# A minibinder for flagellar protein FlgP

The target was flagellar protein FlgP from Alteromonadales.

Target sequence: MEPQDYPVLSAIGYAPIKAQRGATDSTKMLMAIKASKLDAYRELTEQVYGQKVDGSQTLSNFILSDERLSSSVQGVIRGARVIKSYPVGDDLYATELELDFKRVYDIYLSTARPKRVKDVHYY

Starting binder sequence: MEELVKEFMEEVKEKGIDNSEDAFYEMLDFFEENGIDLASEEGDALFDDLIFDVLEYLIKIAQ

Predicted starting complex, target first:
Amino acid sequence: MEPQDYPVLSAIGYAPIKAQRGATDSTKMLMAIKASKLDAYRELTEQVYGQKVDGSQTLSNFILSDERLSSSVQGVIRGARVIKSYPVGDDLYATELELDFKRVYDIYLSTARPKRVKDVHYY
Amino acid sequence: MEELVKEFMEEVKEKGIDNSEDAFYEMLDFFEENGIDLASEEGDALFDDLIFDVLEYLIKIAQ
Repeated sequence: MEPQDYPVLSAIGYAPIKAQRGATDSTKMLMAIKASKLDAYRELTEQVYGQKVDGSQTLSNFILSDERLSSSVQGVIRGARVIKSYPVGDDLYATELELDFKRVYDIYLSTARPKRVKDVHYY
Repeated sequence: MEELVKEFMEEVKEKGIDNSEDAFYEMLDFFEENGIDLASEEGDALFDDLIFDVLEYLIKIAQ
């Protein structure tokens, strides 16, 4: 059964501002923005890999043994949209990402589905 | 640019970096060692490239 309503995944990454390296507040803010972006992509990647794609099996079950699947999924994650970027309270910066899981699931279907013969050309 | 990403990832593996926070500080050290300004267009583009390679690696070793 194909899912008709794929989840839209959202991830929020955080980083401290004052603890960052830099001689000025502006430099510390730049570092916090970048650190929060890394943290957001880390969270998003964990959410994507944790999605169930075949019964109880998650995408992570297939990634380790299939470098093409891994590379293709990372390419989709890289295309995730930054929807918010903002300070939180006195000392945190947050980056929020959004990704339509359909893009990942389509790659899984074309690459990893074992009941389809791998030598079928429309893959 | 691909040579720099490869060099960074070799350093990550050699130092045994296993979490994203430590990886970020290694990125900062790497930029400083190579004279790359993180605020520049070149630095920003390289930072984005490093994110995805390091995250792929970290997830693999967490298995």

All structures and all changes in binding were predicted by computation, and none was checked by measurement.

## Helix 2 and the binding face of helix 3

With the first swap, E26→L, the binder ended up with about the same predicted binding as before. Neither glutamate nor leucine at this helix 2 position made steady contact with the target, so the added hydrophobic surface apparently had nothing to rest against. The starting design remained the parent sequence.

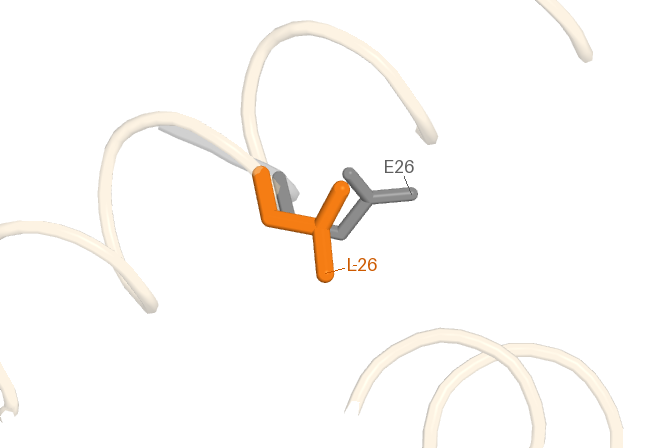
E26→L, with the old side chain in gray and the new one in orange; target residues, blue in other close-ups, were too distant to draw. In every panel, a dashed line is a polar contact in that particular model; the description keeps to bonds found in a majority of the models.

With D49→E and I51→R in place in helix 3, predicted binding was weaker than for the parent sequence. Binder E49 preserved the salt bridge to target R78. Binder R51 still lay against target K37, L38 and Y41, but brought a positive charge close to that of K37. Repulsion was a plausible cause, although the swaps were not tested separately, and binder F52 also lost contact with target I77. Neither swap was kept.

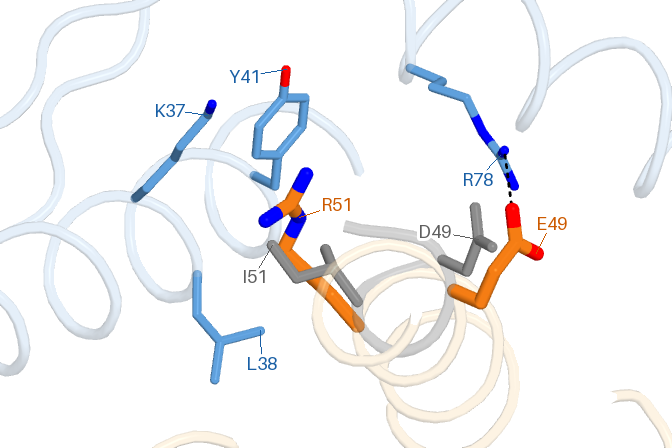
I51→R and D49→E, with target K37, L38, Y41 and R78.

Predicted affinity for I51→F declined from that of the parent sequence. Isoleucine had touched target K37, L38 and Y41, whereas phenylalanine reached only L38. Nearby contacts shifted too: target L38 exchanged binder S20 for F47, while target K34 lost binder F24 and L38 and gained a salt bridge to binder D48. The rigid ring probably fitted poorly in a space suited to a branched aliphatic chain, and I51 stayed.

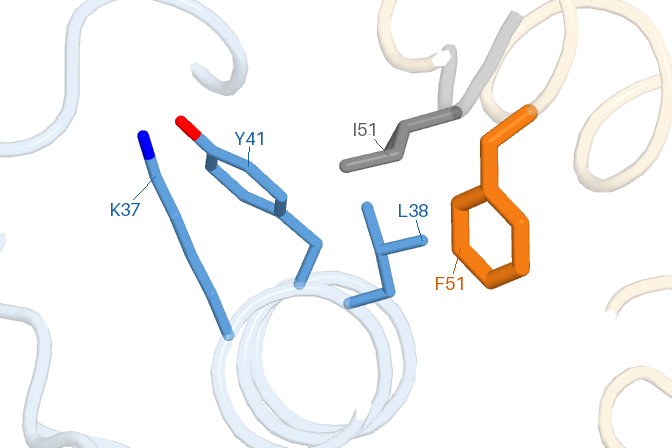
I51→F, with target K37, L38 and Y41.

The binder carrying E56→P outperformed the parent sequence in predicted binding. In helix 3, glutamate had hydrogen-bonded to target S70 and rested against target Q74. Proline kept only the Q74 contact, and binder I51 no longer touched target K37. These losses did not explain the gain, particularly as proline usually strains a helix. The swap was carried forward into a new parent sequence.

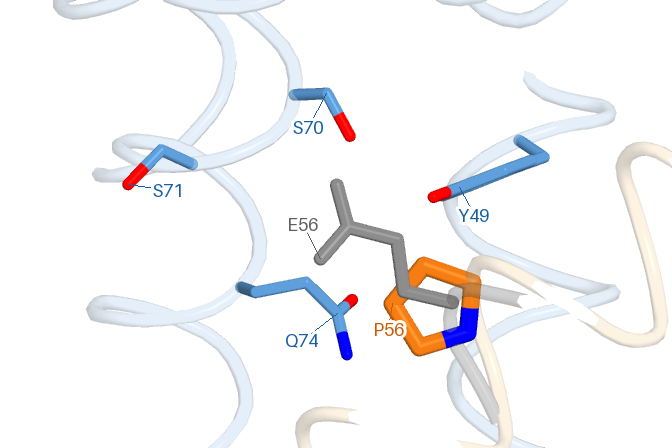
E56→P, with target Y49, S70, S71 and Q74.

## Helix 1 and positions along helix 3

After E7→K, the binder was predicted to bind about as well as before. This helix 1 position had no lasting target contact with either side chain, which probably explained why reversing its charge mattered little. E7 was retained.

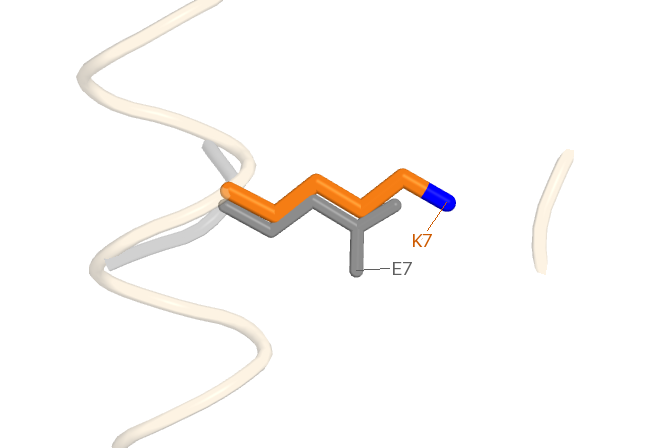
E7→K, with no target residue near enough to draw.

With F47→D in place, modelled binding was far weaker than for the parent sequence. The phenylalanine in helix 3 had lain against target K34, whose long hydrocarbon stem can support a ring. The variant could not be placed reliably on the target, so its contacts were unknown. Although aspartate might seem a natural partner for lysine, the result suggested a need for nonpolar bulk here. The swap was discarded.

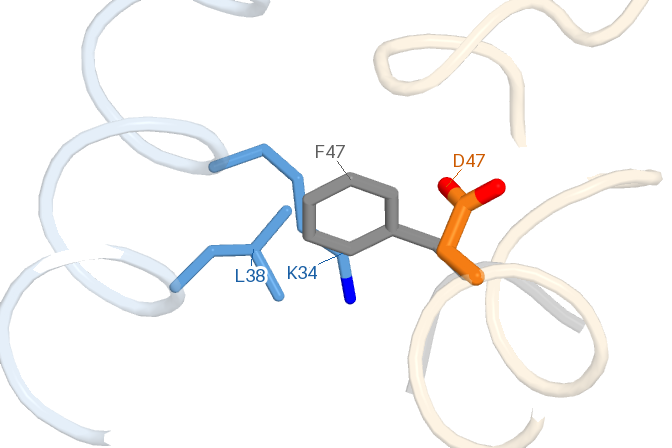
F47→D, with target K34 and L38.

Computed affinity for P56→L showed no real departure from the parent sequence. Leucine kept the contact with target Q74 and added one with target S70. Since two quite different nonpolar residues fared alike, the earlier gain may have come from removing glutamate more than from any special geometry of proline. The parent sequence kept P56.

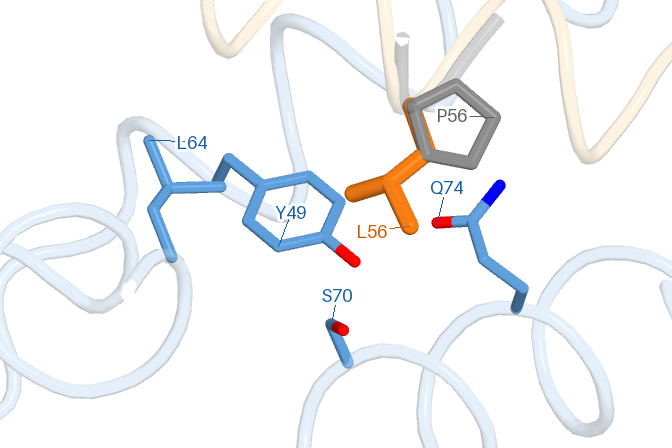
P56→L, with target Y49, L64, S70 and Q74.

## Helix 2, the loop and the start of helix 3

The binder carrying Y25→V and D44→S roughly matched the parent sequence in predicted binding. In helix 2, valine only grazed target R21, as tyrosine had. In helix 3, serine replaced the salt bridge to target K34 with a hydrogen bond, suggesting that a neutral polar partner could serve there. Neither swap was carried forward.

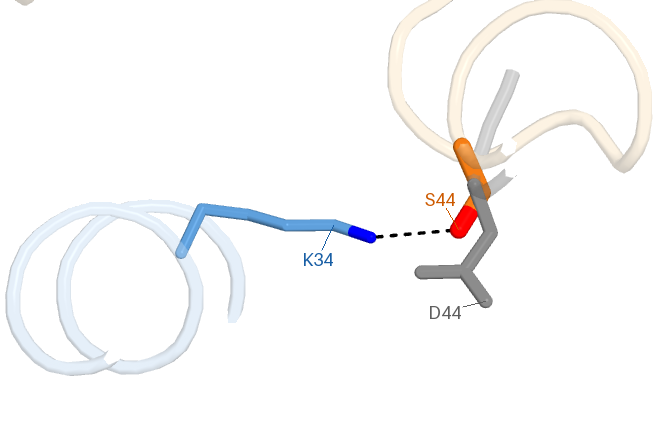
D44→S, with target K34.

In the round combining F24→P and F47→Q, the binder ended up with far worse predicted binding. Binder F24 in helix 2 had covered target K34, A35 and L38, and binder F47 had also leaned on K34. No dependable bound arrangement emerged for the variant. Losing both rings may have dismantled a nonpolar patch, and proline may have distorted helix 2, but their shares could not be separated. Both phenylalanines stayed.

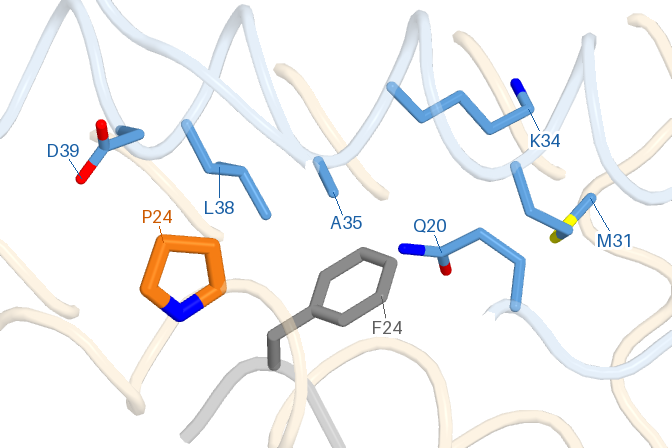
F24→P, with target Q20, M31, K34, A35, L38 and D39.

With Y25→F in place, expected binding was about the same as for the parent sequence. Both rings merely brushed target R21, so the hydroxyl appeared dispensable. Elsewhere, binder S20 gained packing and a hydrogen bond with target D39, and binder L58 met target R42. Meanwhile, binder F24 and L55 lost target L38, and binder P56 lost target Q74. These shifts may have offset one another, and the swap was not adopted.

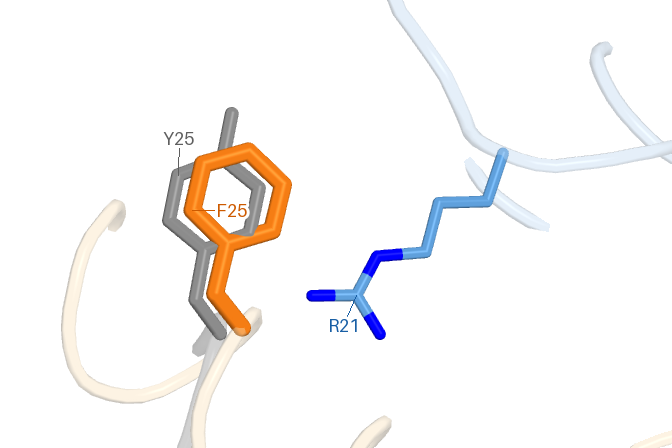
Y25→F, with target R21.

Predicted affinity for A39→R stayed close to that of the parent sequence. Alanine in the binder's loop had scarcely reached target L30, whereas the longer arginine settled against it. The added contact brought no evident benefit, and A39 remained.

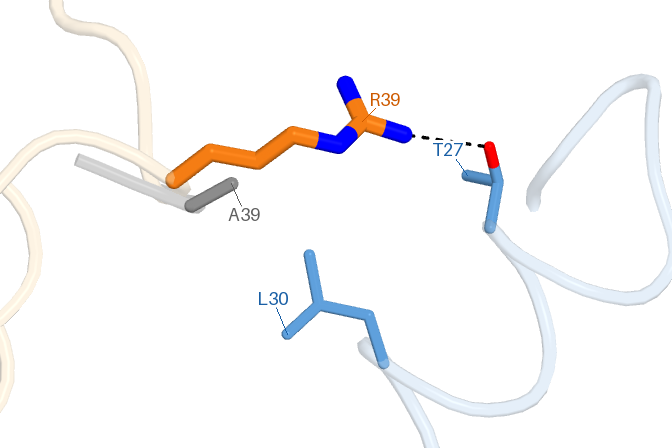
A39→R, with target T27 and L30.

The binder carrying S20→T was about level with the parent sequence in modelled binding. Both small hydroxyl side chains at this helix 2 position touched target L38 and R42. Threonine's extra methyl group seemed to be accommodated without finding a new partner, and the swap was set aside.

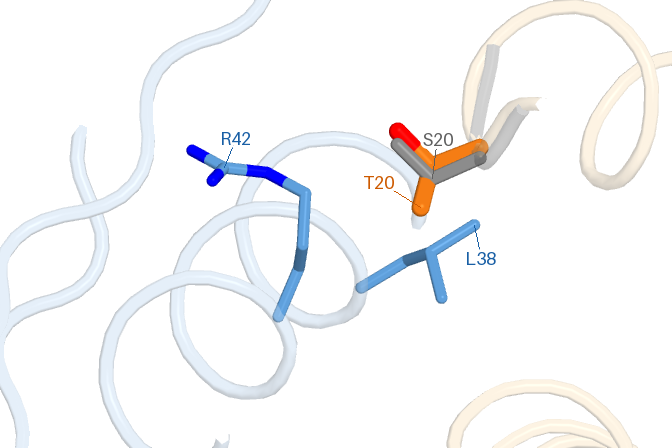
S20→T, with target L38 and R42.

## Helix 3 and the contacts around target R21

As for D29→Q with I51→N, the binder ended up with far worse predicted binding than the parent sequence. Glutamine in helix 2 lost the salt bridge to target R21 and found no steady replacement. Asparagine in helix 3 kept isoleucine's contact with target L38 but lost target Y41. The missing charge pair, the polar amide in a nonpolar site, or both could have been responsible. Both swaps were dropped.

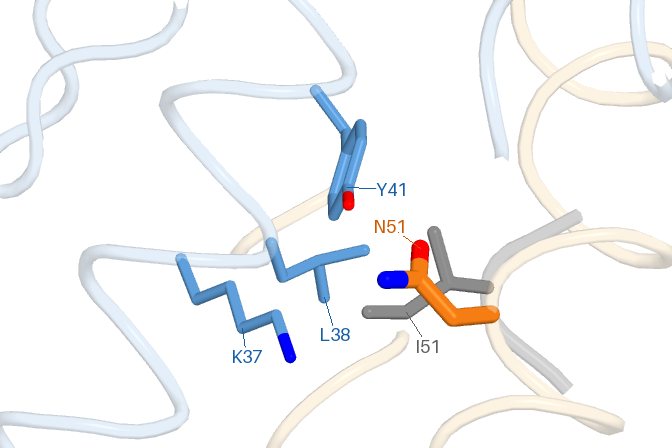
I51→N, with target K37, L38 and Y41.

With I51→V and Q63→V in place, computed binding was weaker than for the parent sequence. Binder V51 still touched target L38 and Y41, though with one carbon fewer it may have filled the site less fully. At the binder's C terminus, V63 lost the contact that glutamine had made with target L64. The round did not isolate either effect, and neither swap was kept.

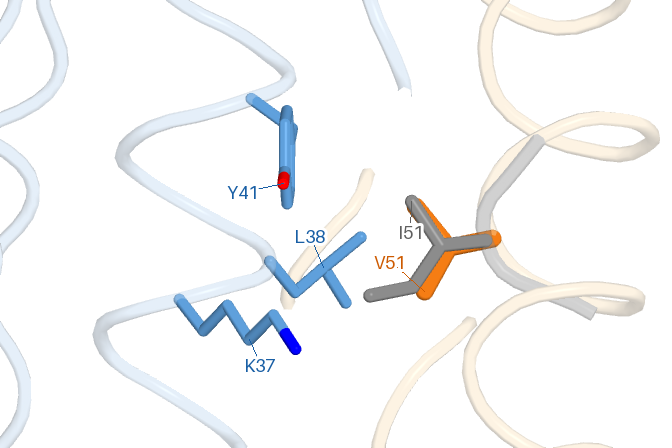
I51→V, with target K37, L38 and Y41.

Predicted affinity for A45→L with F52→W, both in helix 3, fell far below that of the parent sequence. Alanine had been in marginal contact with target R78, and leucine made no steady contact. Tryptophan retained phenylalanine's target partners, Y41, I77 and R78, but binder I51 lost target Y41 and binder K60 lost target L64. The larger ring may have displaced the helix, although a contribution from L45 could not be excluded. The pair was rejected.

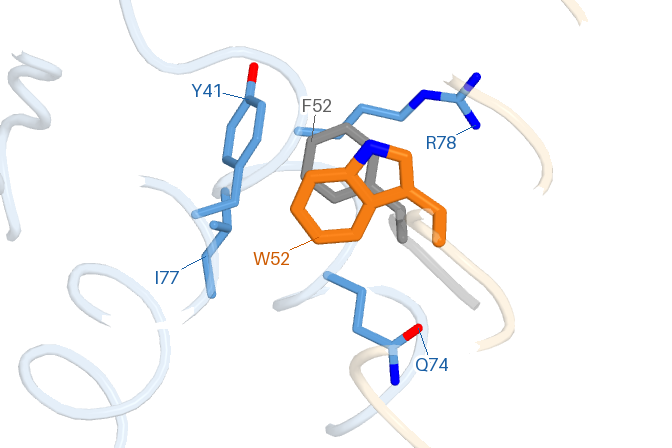
F52→W, with target Y41, Q74, I77 and R78.

The binder carrying Y25→D and I59→Y outperformed the parent sequence in predicted binding. Where Y25 in helix 2 had only skimmed target R21, D25 formed a backbone hydrogen bond with it, and its negative charge may also have suited the arginine. In helix 3, I59 had touched target T45, E46 and Y49. The longer tyrosine gave up T45, kept the other two, and reached target S60 and L64. Either swap or both could have supplied the gain, and both were kept.

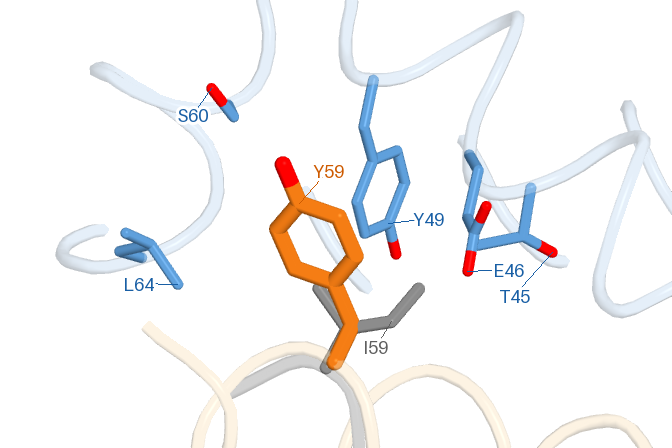
I59→Y, with target T45, E46, Y49, S60 and L64.

## The whole interface

The best design overall combined Y25→D, E56→P and I59→Y, and was predicted to bind far better than the starting design, with a confidently modelled interface.

Final binder sequence: MEELVKEFMEEVKEKGIDNSEDAFDEMLDFFEENGIDLASEEGDALFDDLIFDVLPYLYKIAQ

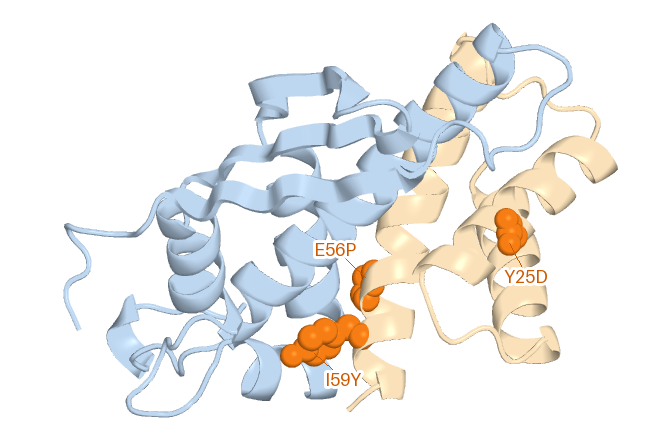
The final complex, with the target in pale blue, the binder in pale orange, and the side chains changed by Y25→D, E56→P and I59→Y as orange spheres.

The predictions favored a nonpolar center with closely fitted side chains. Binder F24 and F47 supplied rings around target K34, beside binder L28 and L38 on target M31. Binder I51 and L55 covered target L38 and Y41, and binder F52 lay against target Y41, I77 and R78. Isoleucine appeared best suited to position 51, since every variant replacing it had weaker predicted binding, though only phenylalanine was tested alone.

Around this center, the favored design answered the target's positive charges with acids: binder D29, D44, D48 and D49 paired with target R21, K34, K37 and R78, respectively, although serine appeared acceptable at 44. The predictions also preferred proline or leucine to glutamate at binder position 56, and favored tyrosine at 59 together with aspartate at 25.

They argued against aspartate at binder position 47 and a ring at 51. Paired swaps suggested further things to avoid: proline at 24, glutamine at 47, a positive, polar or smaller residue at 51, tryptophan at 52, and loss of the acid at 29. The swaps tried at binder positions 7, 20, 26 and 39 made little difference to predicted binding.